The target is the Tetracyclin repressor-like C-terminal domain-containing protein from Streptomyces.

Target sequence: MAELMRQWQERIADGIRTLRARELIPASVDVDRSAAALLAGVQGGVSIMMSTGSSAHLKAALDTGIEQLRSAKAVAERS

Starting binder sequence: NEEEELEELAKKYPLIRAYFELKKLALEQVEQFSKKNGDDKKAKKMKKAIKDIFKEKIPELKELFND

A model of the two together, with the target as the first chain:
């Protein structure tokens, strides 16, 4: 389980790292921290959905993760 | 075909690939929950919600790679 979570986080980080490498988000973005937060949010959102029947937490995690990347992209475009 | 479009996008956009794999992980967790609890109807609803939520995000993910 720990190795699988690390692999999932690495794959998310690779995706975000591609944005940074293409200069679509600032070089200062902490890719590993952003990936960890997104993974944790998805895992927590699924867990809450299984306990409560509500998908709202999963949606919020994905919405927030994408909005943070969109905001970072807007900063990069101004620079 | 929607699944084929997602696979092509995943090849082109590594972040879309990561989201596709997160969707797959979420679906697998619900499937394991269903097997343990025997609640196929609840599991079916949760899987549909997961698929709909992730599908909604694909255009937003593509937009991150546009100028």
């Amino acid at each position: 389980m720990a190795e699988l979570m690390r692999q999932w986080q690495e794959r998310i980080a690779d995706g975000i790292r591609t944005l940074r490498a293409r200069e679509l988000i600032p070089a200062s973005v902490d890719v590993d921290r952003s990936a960890a937060a997104l993974l944790a949010g998805v895992q927590g959102g699924v867990s809450i959905m299984m306990s409560t029947g509500s998908s709202a937490h999963l949606k919020a995690a994905l919405d927030t993760g994408i909005e943070q990347l969109r905001s970072a992209k807007a900063v990069a475009e101004r620079s | 075909n929607e699944e084929e479009e997602l696979e092509e996008l995943a090849k082109k956009y590594p972040l879309i690939r990561a989201y596709f794999e997160l969707k797959k992980l979420a679906l697998e967790q619900v499937e394991q929950f269903s097997k343990k609890n025997g609640d196929d109807k609840k599991a079916k609803k949760m899987k549909k919600a997961i698929k709909d939520i992730f599908k909604e995000k694909i255009p937003e993910l593509k937009e991150l790679f546009n100028d």

All structures and binding outcomes described here are computational predictions, not measurements.

Trial 1 makes E21P+F54L, and the model expects binding to fall relative to the baseline, the best design so far, here the starting sequence. The binder's Glu21 lies against target Trp8 and forms a salt bridge with Arg11. Proline has no charge to offer and tends to distort a helix. Binder Leu54 only grazes target Leu62, which phenylalanine reaches well, and the binder shifts position. Either mutation could be responsible, and neither is kept.

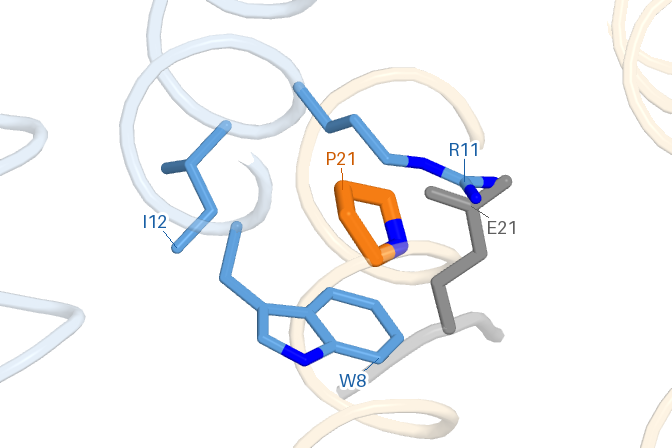
E21P is shown with the old side chain gray, the new one orange, and target Trp8, Arg11 and Ile12 blue. Throughout, dashed lines are the polar contacts of just the one model drawn; a bond that most other predictions lack is treated as absent in the text.

In trial 2, E60D+L64D likely loses to the baseline on predicted binding. Shortening binder Glu60 removes its salt bridge with target Arg70 and its contact with Ile66. Binder Asp64 pairs with that arginine instead, but gives up leucine's contacts with target Leu19 and Leu69 and the backbone hydrogen bond to Lys73. A relocated salt bridge may be poor compensation for lost hydrophobic packing.

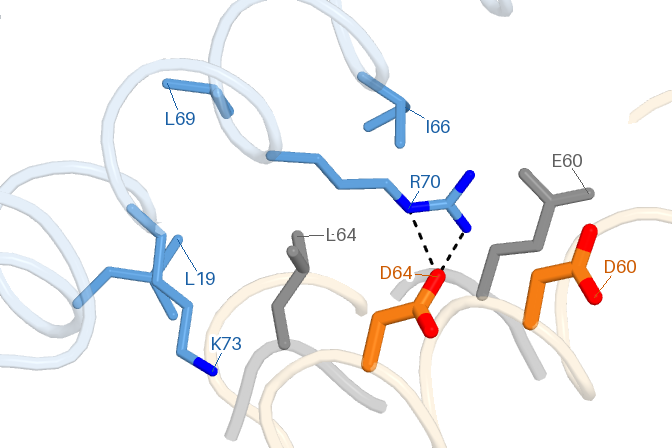
E60D+L64D is shown with target Leu19, Ile66, Leu69, Arg70 and Lys73.

Trial 3 compares E21P+I53K with the baseline, and its predicted binding is judged worse. Binder Pro21 still touches target Trp8 and Arg11, but the salt bridge is gone again. The binder's Ile53 rests against target Leu58 and Lys59, whereas lysine hardly engages the surface, perhaps repelled by Lys59. Suspicion falls on the proline too, although it has not been tested alone.

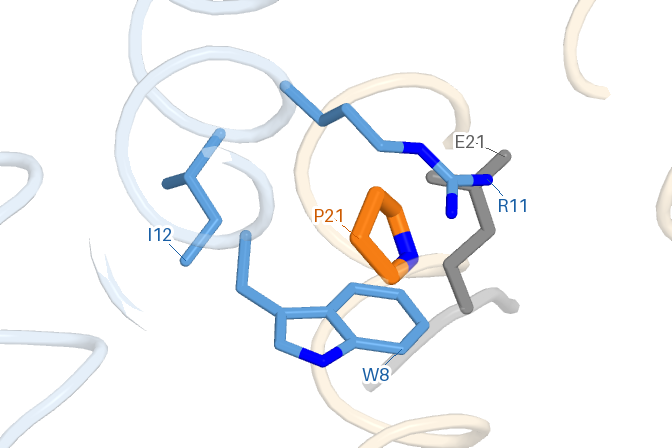
E21P appears beside target Trp8, Arg11 and Ile12.

In trial 4, Y19V+E63D is predicted to leave binding about unchanged, so the baseline stays. Valine cannot reach target Leu38, Leu62 and Ile66 as binder Tyr19 does, and binder position 63 loses its backbone hydrogen bond to target Lys73. New contacts elsewhere, including binder Leu22 with target Leu39 and binder Phe54 with target Val42, may offset these losses.

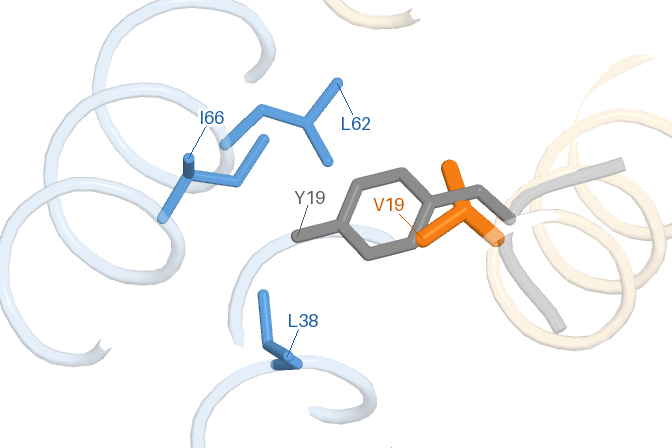
Y19V is shown with target Leu38, Leu62 and Ile66.

Trial 5 tests L25N, and the predicted outcome is a gain of affinity. Leu25, in the binder's second helix, touches target Met5 and Trp8. Asparagine lets go of Met5, stays against Trp8 and adds a hydrogen bond to target Gln43. A small amide probably suits this spot because it can satisfy a polar neighbor while still lying against the aromatic ring. L25N joins the baseline.

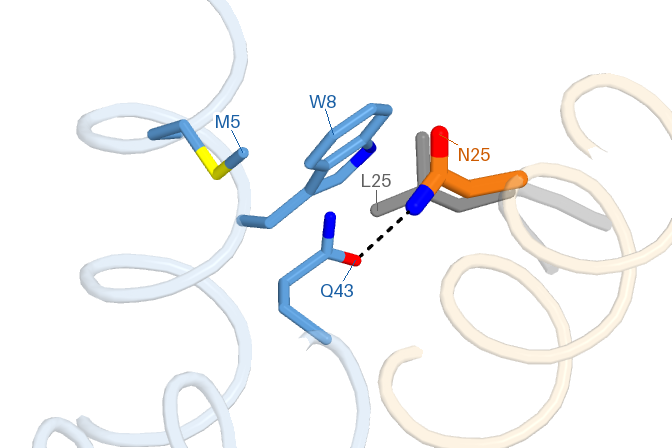
L25N appears with target Met5, Trp8 and Gln43.

Once M46Q+I53L is in the sequence, in trial 6, affinity is expected to be lower. Binder Gln46 keeps methionine's contacts with target Met49 and Met50, and binder Leu53 adds target Leu62 to Leu58 and Lys59. These local contacts do not explain the decline. A polar amide may fit poorly against methionines, or the accompanying changes along the binder's second helix may matter.

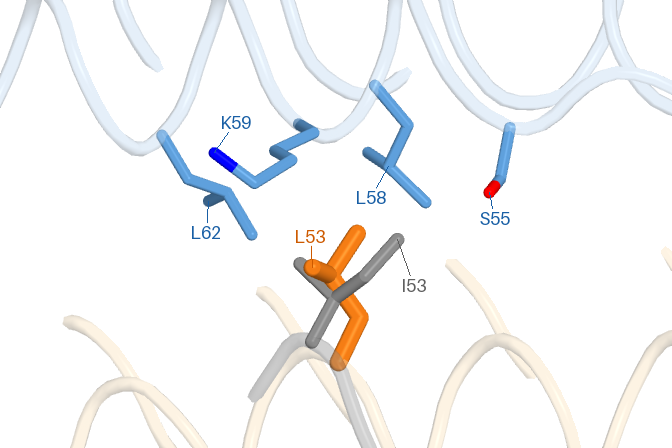
I53L is shown with target Ser55, Leu58, Lys59 and Leu62.

For F65V+D67W, in trial 7, the model expects binding to rise. Near the binder's C-terminus, Phe65 leans on target Leu19 and Arg22, while valine only brushes Leu19 and Leu24. Binder Trp67 finds no lasting partner, and the aspartate it replaces scarcely has one. Elsewhere, however, target Arg22 gains a hydrogen bond to the backbone of binder Lys12 and a contact with binder Tyr13. Removing the phenyl ring may free the arginine for these interactions, but the two mutations cannot be separated. Both join L25N in the baseline.

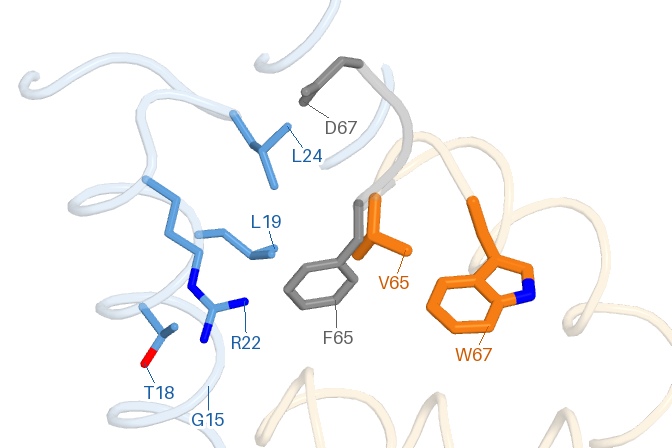
F65V+D67W is shown with target Thr18, Leu19, Arg22 and Leu24.

Against this baseline, P14G in trial 8 likely loses on predicted binding. Pro14 begins the binder's second helix and sits against target Thr18, which glycine hardly reaches. The hydrogen bond between binder Lys12 and target Arg22 also disappears. Proline plausibly supplies both a contact surface and the rigidity that positions the neighboring backbone.

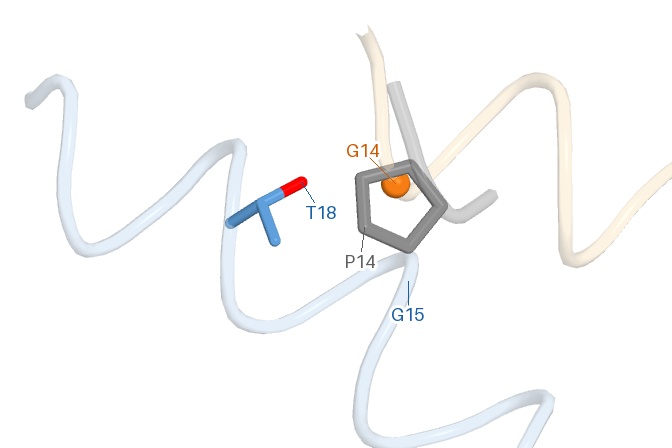
P14G appears beside target Gly15 and Thr18.

Trial 9 compares Q29R with the baseline, and its computed binding is judged roughly equivalent. Binder Gln29 already hydrogen bonds to target Gln43 and touches Val46. Arginine preserves both interactions and adds hydrogen bonds to target Ser47 and the Gln43 backbone. The cost of ordering and desolvating a long, charged side chain may cancel the benefit, and glutamine stays.

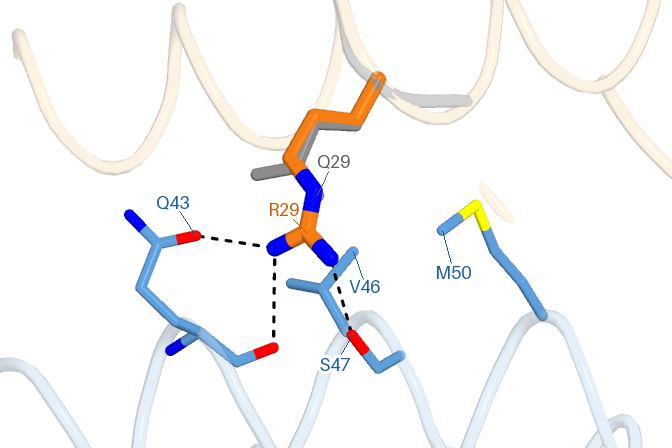
Q29R is shown with target Gln43, Val46, Ser47 and Met50.

In trial 10, E28A is predicted to leave binding essentially unchanged. Although position 28 lies on the binder's second helix, neither glutamate nor alanine makes a persistent contact with the target, which probably explains the tie. The mutation is not kept.

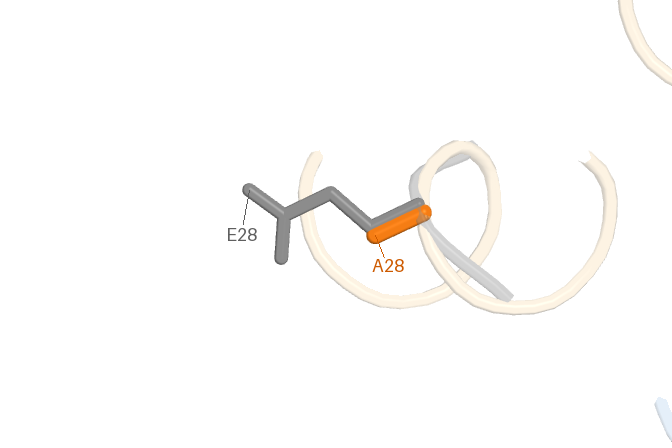
E28A is shown with no target residue near enough to draw.

Trial 11 tests N25R+F54I, and the predicted outcome is a large loss of affinity. Binder Arg25 retains the contact with target Trp8 and the hydrogen bond to Gln43, and also reaches Met5. Binder Ile54 keeps target Leu62 but loses phenylalanine's contact with Leu58. Farther away, binder Tyr13 parts from target Arg22. A bulkier residue at one site and a smaller one at the other may disturb the fit, though the contacts do not clearly account for so large a drop.

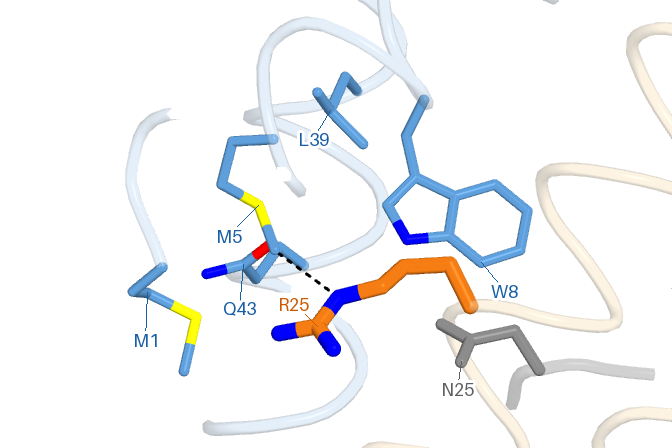
N25R appears with target Met1, Met5, Trp8, Leu39 and Gln43.

With L15I in the sequence, in trial 12, affinity is expected to be about the same, and the baseline stands. Binder Leu15 covers target Gly15 and Ile16, while isoleucine covers Gly15 and Leu19. Either branched hydrophobic side chain seems able to fill the space above the target's glycine.

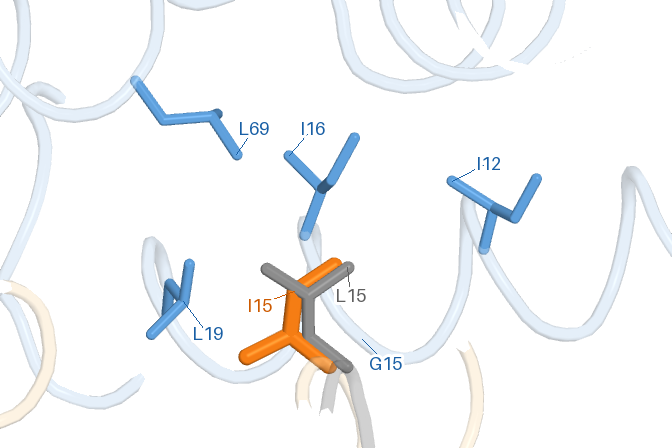
L15I is shown with target Gly15, Ile16 and Leu19.

For L15S+Q29Y, in trial 13, the model expects binding to fall sharply. The small, polar serine at binder position 15 loses target Gly15 and Ile16. Binder Tyr29 spreads over target Gln43, Val46, Ser47 and Met50 but lacks glutamine's hydrogen bond. The tolerated L15I and Q29R preserve hydrophobic packing and hydrogen bonding respectively, so losing either property could contribute here.

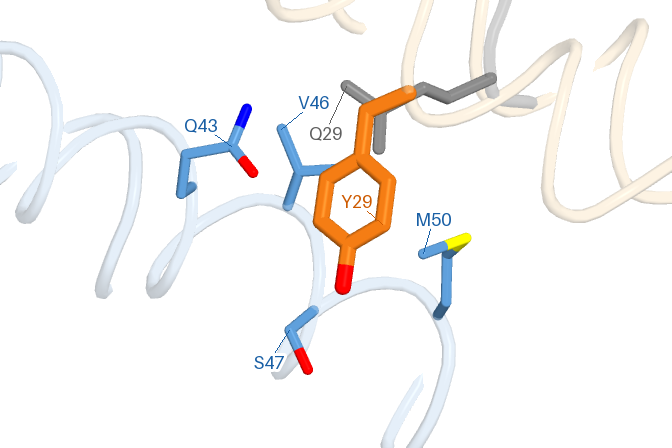
Q29Y appears beside target Gln43, Val46, Ser47 and Met50.

In trial 14, I50L likely ties with the baseline on predicted binding and is not adopted. From the binder's third helix, both isomers reach target Met49, suggesting that this contact is insensitive to where the side chain branches.

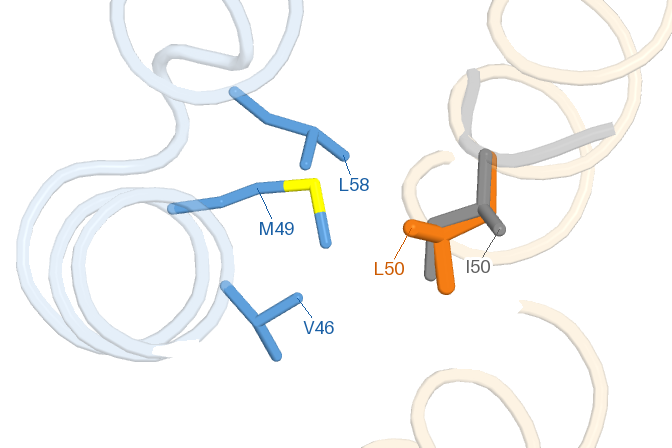
I50L is shown with target Val46, Met49 and Leu58.

Trial 15 sets L64I against the baseline, and its modelled binding is judged comparable. Binder Leu64 touches target Leu19, Leu69, Arg70 and Lys73, of which isoleucine keeps Leu69 and Arg70. Staying hydrophobic may be enough, perhaps helped by a new contact between binder Glu60 and target Ile66. Leucine remains in place.

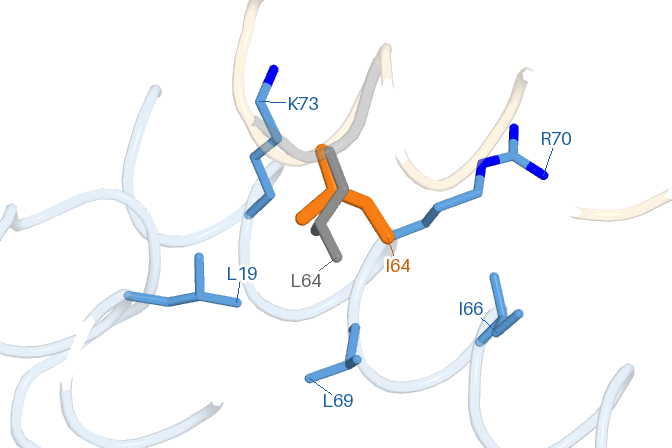
L64I appears with target Leu19, Leu69, Arg70 and Lys73.

In trial 16, I50T is predicted to leave binding much as it is, so the baseline holds. Threonine only skims target Met49 and Leu58, whereas binder Ile50 sits firmly against Met49. Taken with I50L, this suggests that the contact contributes little.

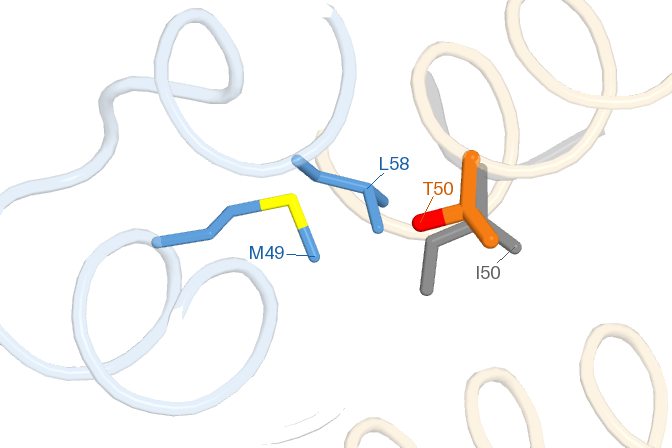
I50T is shown beside target Met49 and Leu58.

Trial 17 tests F33W+A49E, and the predicted outcome is no real change in affinity. Binder Trp33 keeps phenylalanine's contact with target Met50 and adds a hydrogen bond to its backbone. Binder Glu49 settles against target Ser55, which alanine scarcely reaches. Meanwhile, binder Glu21 and Leu22 lose touch with target Trp8, so gains and losses may balance. Neither mutation is retained.

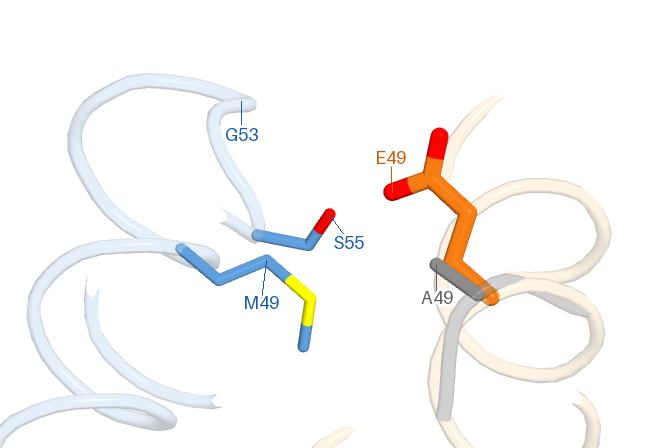
A49E appears with target Met49, Gly53 and Ser55.

Once Y19V alone is introduced, in trial 18, affinity is expected to stay about level. In this baseline, binder Tyr19 only grazes target Leu62 and Ile66, and valine makes no stable contact. In agreement with trial 4, the ring appears dispensable, but removing it brings no advantage and tyrosine stays.

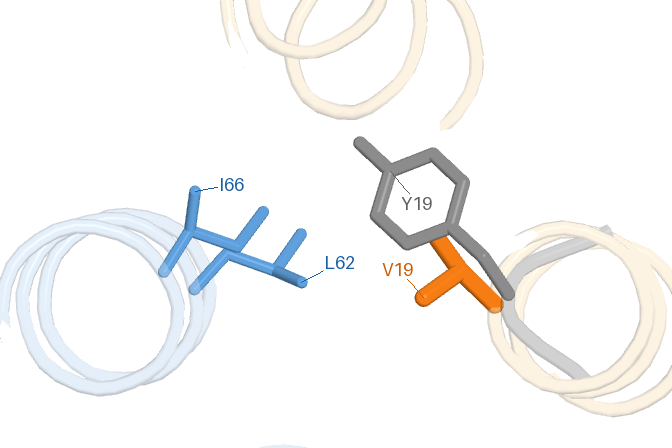
Y19V is shown with target Leu62 and Ile66.

The best design overall carries L25N+F65V+D67W. It is predicted to bind far better than the starting design, and its interface is modelled with confidence.

Final binder sequence: NEEEELEELAKKYPLIRAYFELKKNALEQVEQFSKKNGDDKKAKKMKKAIKDIFKEKIPELKELVNW

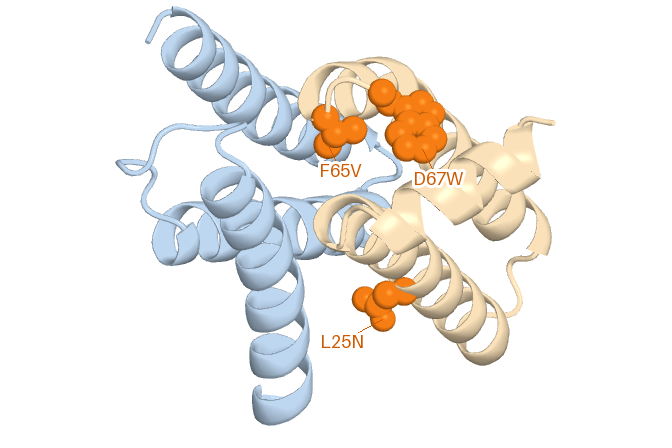
The final complex shows the target in pale blue and the binder in pale orange, with the side chains changed by L25N+F65V+D67W as orange spheres.

The predictions favor a binder whose second and third helices lay hydrophobic side chains along the target. Binder Pro14 and Leu15 cover the region around target Gly15 and Thr18, and binder Ala18 and Leu22 meet target Ile12. Binder Val30, Phe33 and Met46 gather at target Met50, binder Ile53 and Phe54 at target Leu58, and binder Leu64 between target Leu19 and Leu69.

Polar groups are favored where the target offers a partner. The clearest case is a small amide at binder position 25, which joins Gln29 in hydrogen bonding to target Gln43. Acidic side chains at binder positions 21 and 60 pair with target Arg11 and Arg70. Binder Val65 and Trp67 are favored as a pair, possibly because they let target Arg22 engage binder Lys12 and Tyr13.

The predictions argue against glycine at binder position 14. Less certainly, since these mutations come in pairs, they disfavor proline at 21, arginine at 25, tyrosine at 29, leucine at 53, smaller side chains at 54, and polar or charged replacements at 15, 46, 53 and 64. Binder positions 19, 28 and 50 tolerate the changes tried, and added contacts at 29, 33 and 49 bring no predicted gain.